Refining a minibinder against a bacterial response regulatory domain

Target, a bacterial response regulatory domain-containing protein: MSHVLVIDDDADVRWVISRAVQSDGHTVTEAADGQEGLRRFAEVPADLVITDILMPEREGIETIIELRRQRPDLPILAISGGSATTGREGLLESADLLGATRVLPKPFALEQLRAVVHGLLGGERA

Starting design, a 73-residue minibinder: MSREFRRHFRRVLRRKLAAGADLPRQPKRVAIHVFRELAEDPEVDQDAYDRELARIWNMTPPQALRALRRVLQ

Here is the predicted structure of the unmutated complex.
């Protein structure tokens, strides 16, 4: 059992992600934006952070940068949608340069999300 | 979808439509709201719950609208 922080400004998407993670036996802290996410992480550290990088665009990226500065080895799953400025490949490269451990492009199946979360928390590399 | 789960889903869906849910414009959001209510209902078969949630989540909005309209029939 692990603790997961889910950051997404879409309450319905956040609930679905949280439900999927909880159904696998993990606990969840939710946040509606990056600033709340960073505050809650400081209060209750997580073993994995799932964040949407398209919450006002710079806030999502800044959240990843700050989490990585605080915890260099923290698994971070970035969820990316279609981009107004770059294609899907550009978003994936940007998330990698910013220190996300994995990127999951939208649209995604819940099975994909659960598999990626399992891999990041399964500790195969830890 | 089991007949039992479908009956519970339909009941909640009908109540949300009566309360003003905009099924044509937001079929997946309406469905998610139904799932959120069913998660709190102790009478609902939770074994089928996560599979049905994933099925609706994986649909496009037009597919979800058609699926929900079939539930209402």
């Amino acid at each position: 059992m692990s603790h997961v922080l889910v950051i997404d400004d879409d309450a319905d998407v956040r609930w679905v992600i949280s439900r999927a993670v909880q159904s696998d036996g993990h606990t969840v802290t939710e946040a509606a934006d990056g600033q709340e996410g960073l505050r809650r992480f400081a209060e209750v550290p997580a073993d994995l952070v799932i964040t949407d990088i398209l919450m006002p665009e710079r806030e999502g990226i800044e959240t990843i940068i700050e989490l990585r500065r605080q915890r260099p080895d923290l698994p971070i799953l970035a969820i990316s949608g279609g981009s107004a400025t770059t294609g899907r490949e550009g978003l994936l490269e940007s998330a990698d340069l910013l220190g996300a451990t994995r990127v999951l492009p939208k649209p995604f199946a819940l099975e994909q999300l659960r598999a990626v979360v399992h891999g990041l928390l399964g500790g195969e590399r830890a | 979808m089991s007949r039992e789960f479908r009956r519970h889903f339909r009941r909640v869906l009908r109540r949300k439509l009566a309360a003003g849910a905009d099924l044509p414009r937001q079929p997946k959001r309406v469905a998610i709201h139904v799932f959120r209510e069913l998660a709190e209902d102790p009478e609902v078969d939770q074994d089928a719950y996560d599979r049905e949630l994933a099925r609706i989540w994986n649909m496009t909005p037009p597919q979800a609208l058609r699926a929900l309209r079939r539930v209402l029939q």

The site comprises target residues A11, D12, V13, W15, V16, R19, S23, L110 and E111 in helices, and D10, F108 and A109 in loops. The binder faces it with helices 2 and 3. All structures, and all verdicts on whether binding rises, falls or holds, are computed rather than measured. Each mutant is made from and compared with the incumbent, the best design so far. Edits always refer to the binder.

1. What does W57I, in helix 3, do? Result: It is predicted to diminish binding sharply. Binder W57 lies against target V13, V16, F108 and L110 and hydrogen-bonds to the F108 backbone. With isoleucine, no reliable complex emerges. The smaller side chain probably cannot span this hydrophobic patch, and it lacks the indole's hydrogen-bond donor.

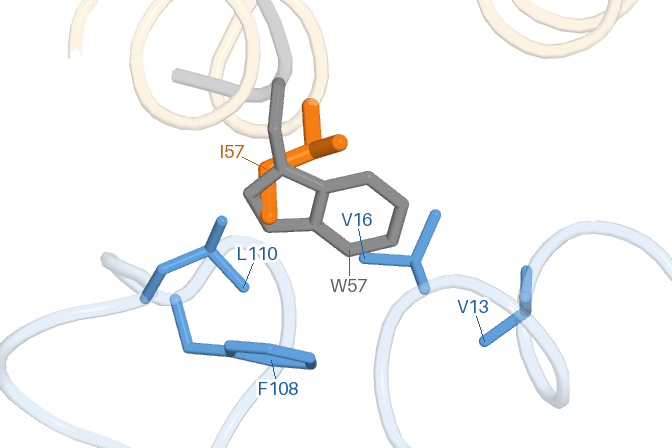
W57I beside target V13, V16, F108 and L110, with the old side chain gray, the new one orange and target residues blue. In every panel, a dashed line is a polar contact in that particular model; some don't hold up in repeat predictions, and the text doesn't count them.

2. How does R36L, in helix 2, fare? Result: The mutant ranks far lower. Binder R36 forms a salt bridge with target D12 while resting against target W15. The mutant has no dependable placement, plausibly because leucine offers nonpolar surface but no charge to pair with the aspartate.

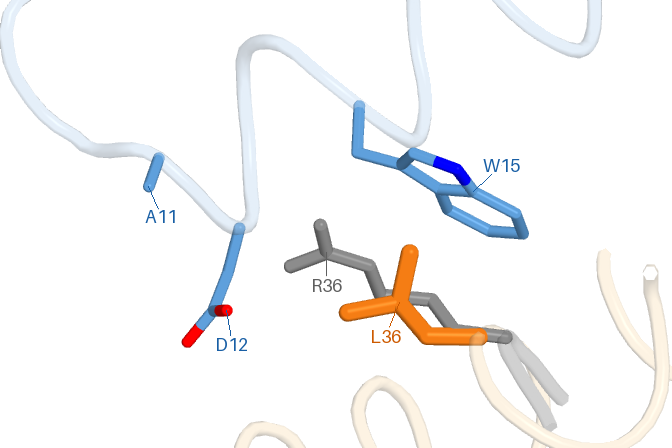
R36L near target A11, D12 and W15.

3. What follows from Q46E + A67F? Result: Predicted binding is essentially unchanged, and the incumbent stays. Binder position 46, in helix 3, only grazes target R19 as either residue, so the added negative charge finds no firm partner. Position 67, in helix 4, makes no lasting contact. Binder N58 loses its hydrogen bond to target E111 without evident cost.

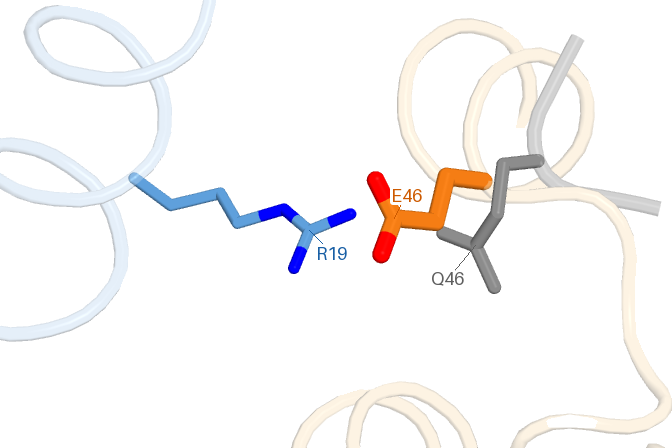
Q46E beside target R19.

4. Where does F35Y + A39Q, both in helix 2, rank? Result: Far below the incumbent. Binder F35 leans on target W15, and A39 just brushes target W15 and R19. The mutant cannot be docked with confidence. Both edits add bulk and polarity near the tryptophan, which may disturb the fit, though either could be responsible.

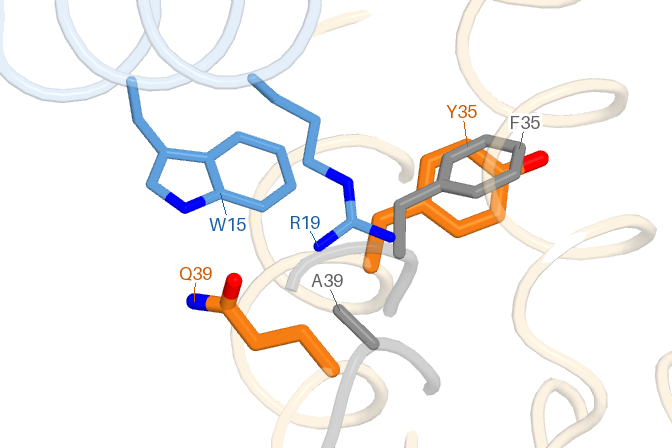
F35Y + A39Q near target W15 and R19.

5. What is the effect of A54M, in helix 3? Result: Predicted binding diminishes greatly. The methyl group of binder A54 sits against target L110, whereas methionine yields no credible complex. Both residues are nonpolar, so the likely problem is room: a long side chain could hold the helix away from the target.

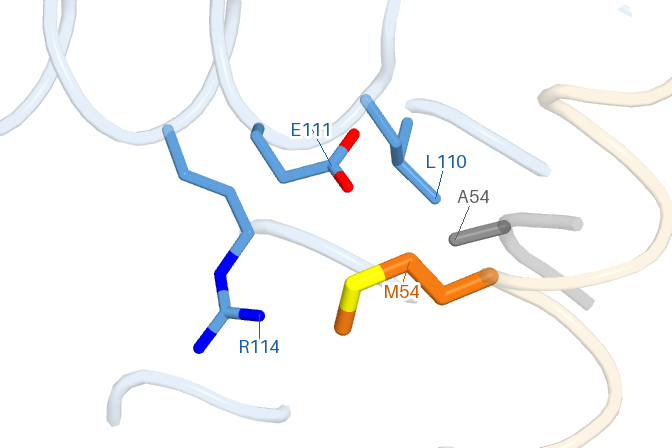
A54M near target L110, E111 and R114.

6. How does E4S + I56M compare? Result: It ranks higher and becomes the incumbent. Neither binder position 4, in helix 1, nor 56, in helix 3, consistently touches the target before or after. Neighbouring W57 adds a contact with target A109. A subtle reseating of helix 3 is possible, but the contacts do not reveal which edit helps or how.

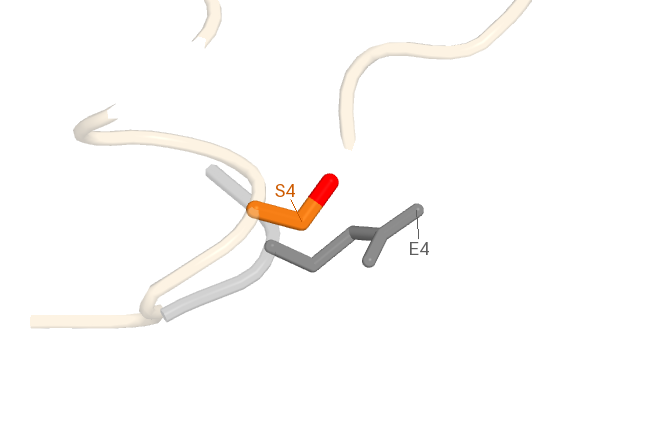
E4S, with no target residue close enough to draw.

7. What happens with I32E + W57M? Result: The pair is predicted to diminish binding severely. Binder I32, in helix 2, nestles against target D12 and V16, and W57 covers the patch from target V13 to L110. No trustworthy arrangement remains. Glutamate would put negative charge beside D12, and methionine lacks the indole's breadth and donor, so either edit might suffice.

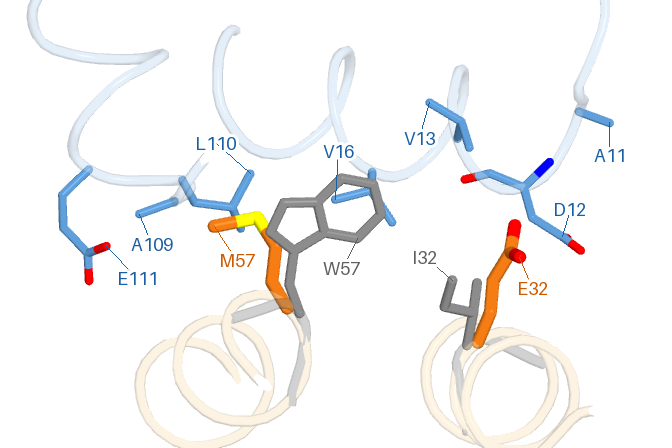
I32E + W57M laid onto the earlier design's pose, near target residues including D12, V13, V16 and L110.

8. And D50E + L53Y, both in helix 3? Result: This mutant ranks much lower. Binder D50 pairs with target R19, and L53 contacts target W15; the mutant's placement is uncertain. Glutamate keeps the charge but lengthens its reach, while tyrosine demands more space. Either change in shape could spoil a close fit.

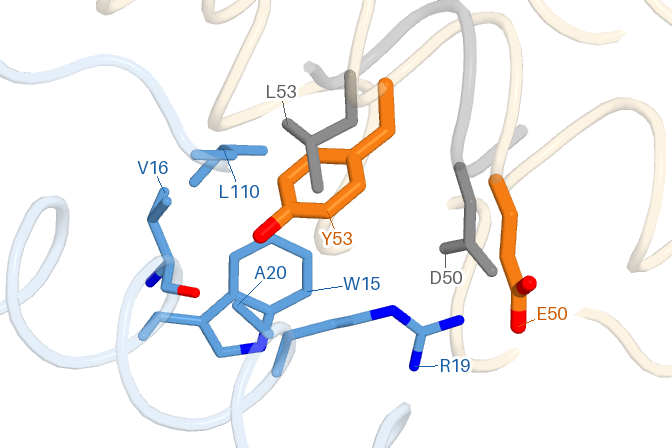
D50E + L53Y near target W15, V16, R19, A20 and L110.

9. What does Y49M, in helix 3, bring? Result: It is predicted to boost binding and is carried forward. Binder Y49 lies against target W15 and R19, while methionine keeps only the R19 contact. Binder H33 also loses its hydrogen bond to target D12. These losses do not explain the gain, though a slimmer nonpolar side chain may sit more easily beside R19.

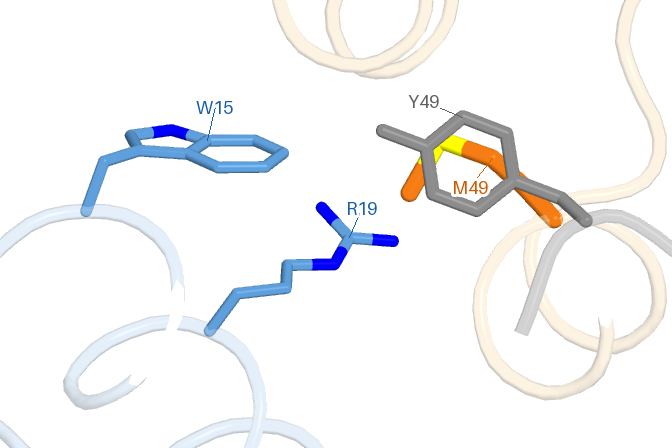
Y49M beside target W15 and R19.

10. How does I32N turn out? Result: Predicted binding falls steeply. Asparagine still touches target D12 and now hydrogen-bonds to it, but gives up isoleucine's contact with target V16. Binder R29 also loses its salt bridge to target D10. A new hydrogen bond apparently cannot repay the lost hydrophobic contact and ion pair.

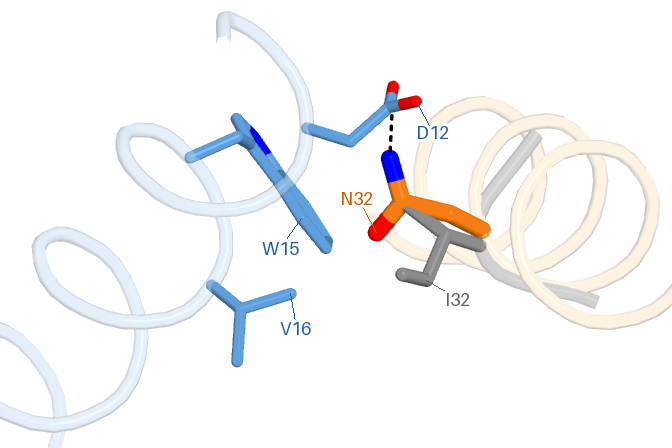
I32N near target D12, W15 and V16.

11. What comes of R36V + W57Q? Result: The mutant ranks far beneath the incumbent. Valine cannot reproduce the salt bridge from binder R36 to target D12, and glutamine puts a smaller, polar group where W57 covers hydrophobic target residues. No convincing complex is found. Both positions have already proved sensitive alone, so both edits probably contribute.

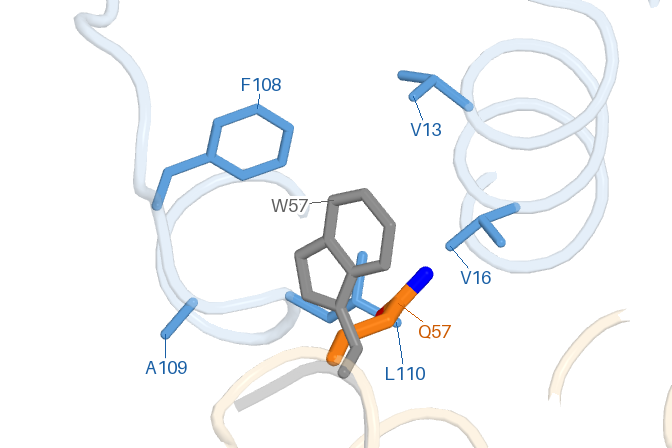
W57Q laid onto the earlier design's pose, near target V13, V16, F108, A109 and L110.

12. Where does R29F + I32L, both in helix 2, land? Result: Much lower in the ranking. Phenylalanine still touches target D12 but loses the salt bridges that binder R29 makes to target D10 and D12. Leucine retains isoleucine's contacts with target D12 and V16. The missing charge is the likelier cause, although neither edit is tested alone.

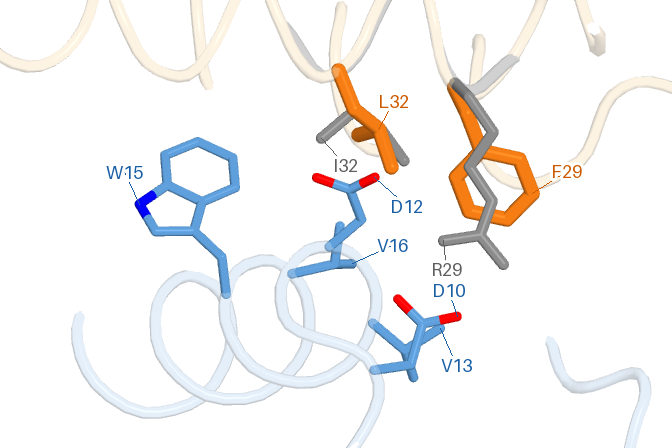
R29F + I32L near target D10, D12, V13, W15 and V16.

13. What does I32R + F35V do? Result: It is predicted to diminish binding markedly. Binder I32 and F35 supply nonpolar contact with target V16 and W15 respectively, and the mutant has no reliable bound position. Arginine might seem suited to target D12, but it is long and charged for a spot beside V16. Valine may also be too short to reach W15.

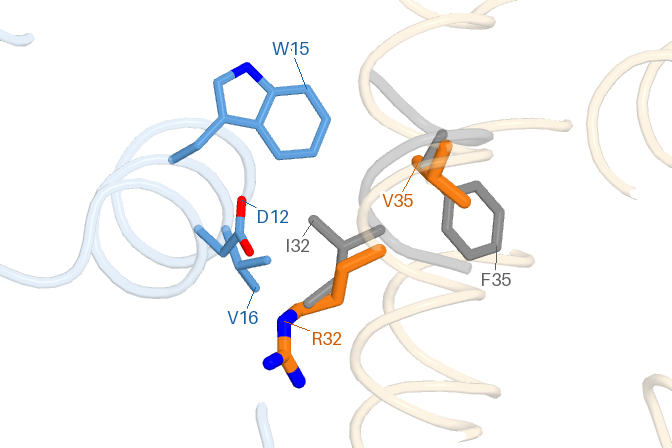
I32R + F35V near target D12, W15 and V16.

14. How does M49Y + N58E, both in helix 3, fare? Result: It ranks far lower. The restored tyrosine contacts target R19, as methionine does. Glutamate keeps binder N58's contact with target A109 but loses its hydrogen bonds to the target's L110 backbone and E111 side chain. Binder H33 regains its bond to target D12, while binder R29, A39 and L53 lose contacts with target D10, W15 and R19 respectively. Repulsion from E111 may compound the return to a less favored residue at 49.

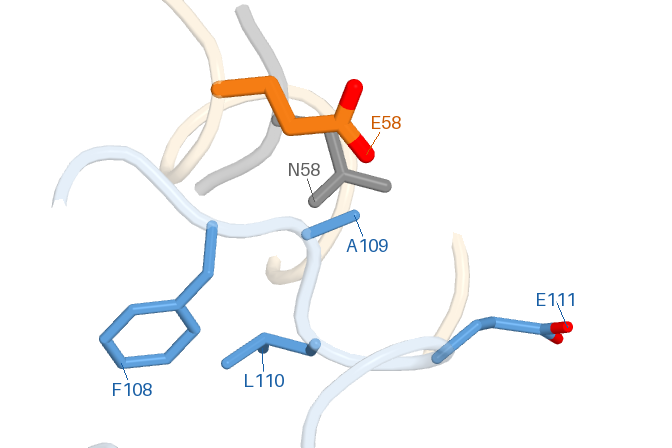
N58E near target F108, A109, L110 and E111.

15. What about A39L + D50W? Result: A large drop in binding is predicted. In the incumbent, binder A39 rests on target W15 and D50 pairs with target R19. The mutant gives no dependable complex. Both edits add bulk and one removes a charge, so crowding, the missing salt bridge or both may be responsible.

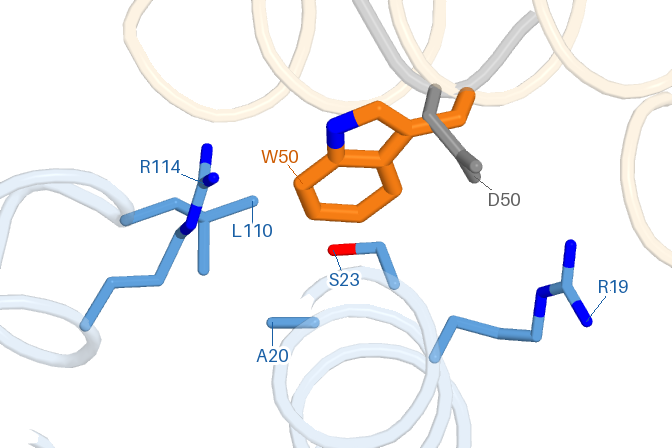
D50W near target R19, A20, S23, L110 and R114.

16. What is the outcome of M49L + N58A? Result: The pair is predicted to boost binding and becomes the incumbent. Leucine only skims target R19, and alanine gives up binder N58's contacts with target A109, L110 and E111. Elsewhere, binder H33 regains its hydrogen bond to target D12 and Q46 gains a backbone hydrogen bond with target R19, while R29 loses close packing against D12. Shorter side chains may let the helices settle differently, but neither edit can be credited alone. N58's hydrogen bonds appear dispensable, which suggests that losing them does not by itself explain mutant 14.

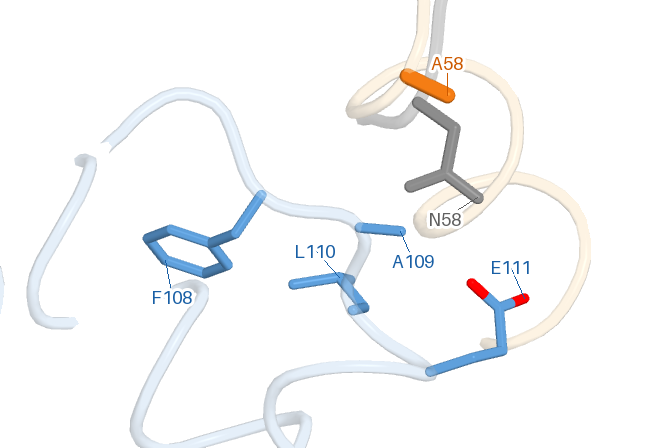
N58A near target F108, A109, L110 and E111.

17. How does D50I compare? Result: It ranks much lower. The salt bridge to target R19 disappears, isoleucine finds no lasting partner, and the binder changes position. Binder H33 and R36 lose their bonds to target D12, and A39 leaves target W15. This single edit suggests that the D50 ion pair helps align the whole interface.

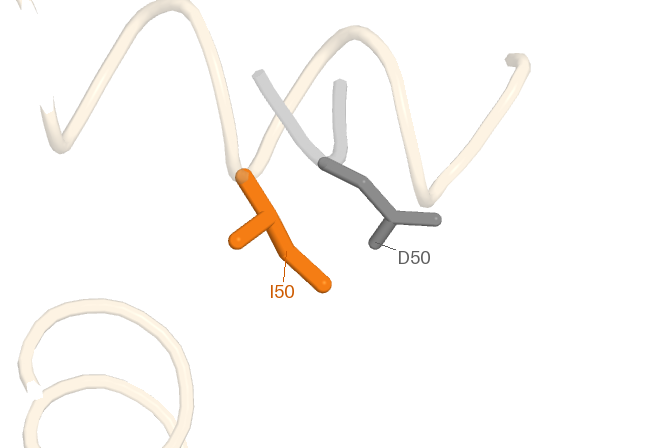
D50I, with the old binder laid onto the new pose and no target residue close enough to draw.

18. What does L49V change? Result: Predicted binding holds about level, so leucine stays. Both side chains only brush target R19, consistent with a peripheral position that accepts several aliphatic residues.

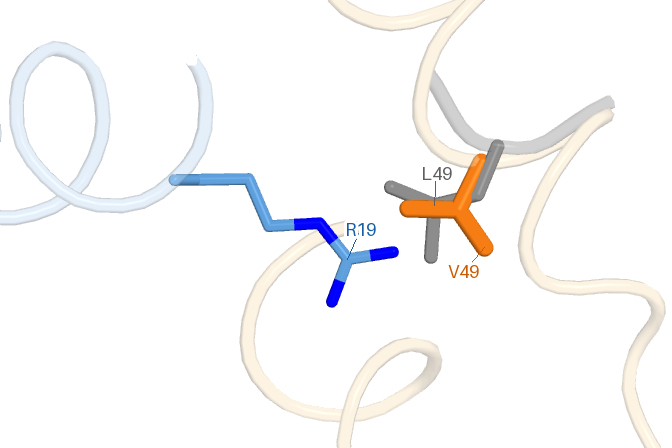
L49V beside target R19.

19. Where does Q63E + V71I, both in helix 4, rank? Result: About even with the incumbent, which is retained. Neither binder position makes persistent target contact before or after, so the altered charge and bulk probably go unfelt at the interface.

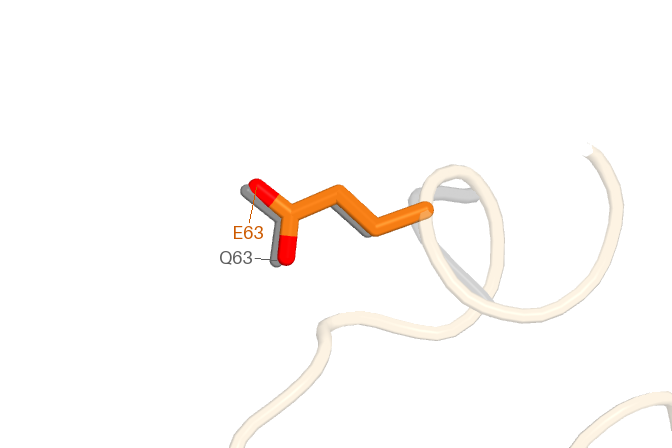
Q63E, with no target residue close enough to draw.

The best design overall is mutant 16, which carries E4S + Y49L + I56M + N58A relative to the start. It ranks far higher than the starting design, and its interface is predicted with confidence.

Final design: MSRSFRRHFRRVLRRKLAAGADLPRQPKRVAIHVFRELAEDPEVDQDALDRELARMWAMTPPQALRALRRVLQ

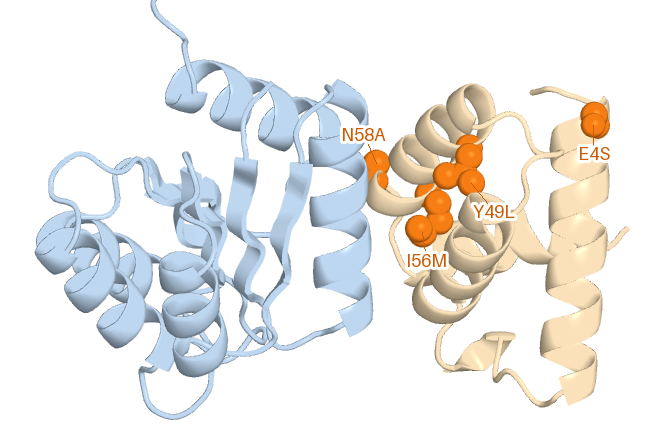
The final complex, with the target pale blue, the binder pale orange and side chains that differ from the start as orange spheres.

What does this target want from a binder? The predictions favor a hydrophobic centre flanked by matched charges. Binder position 57 calls for tryptophan, covering target V13, V16, F108, A109 and L110 and hydrogen-bonding to the F108 backbone. Position 32 favors a nonpolar side chain against target V16, and 54 a small one against target L110. Binder F35, A39 and L53 surround target W15, though their edits are tested only in pairs. On the flanks, the predictions favor arginines at binder 29 and 36 for target D10 and D12, and aspartate at 50 for target R19. Binder H33 and Q46 add hydrogen bonds that seem less essential.

The predicted gains come from the margins: an aliphatic residue at binder 49, alanine at 58 alongside leucine at 49, and the E4S + I56M pair. The predictions argue against shrinking W57, enlarging A54, putting polar groups at 32 or neutralizing the salt bridges, and, more tentatively, against crowding target W15 or placing an acid beside target E111.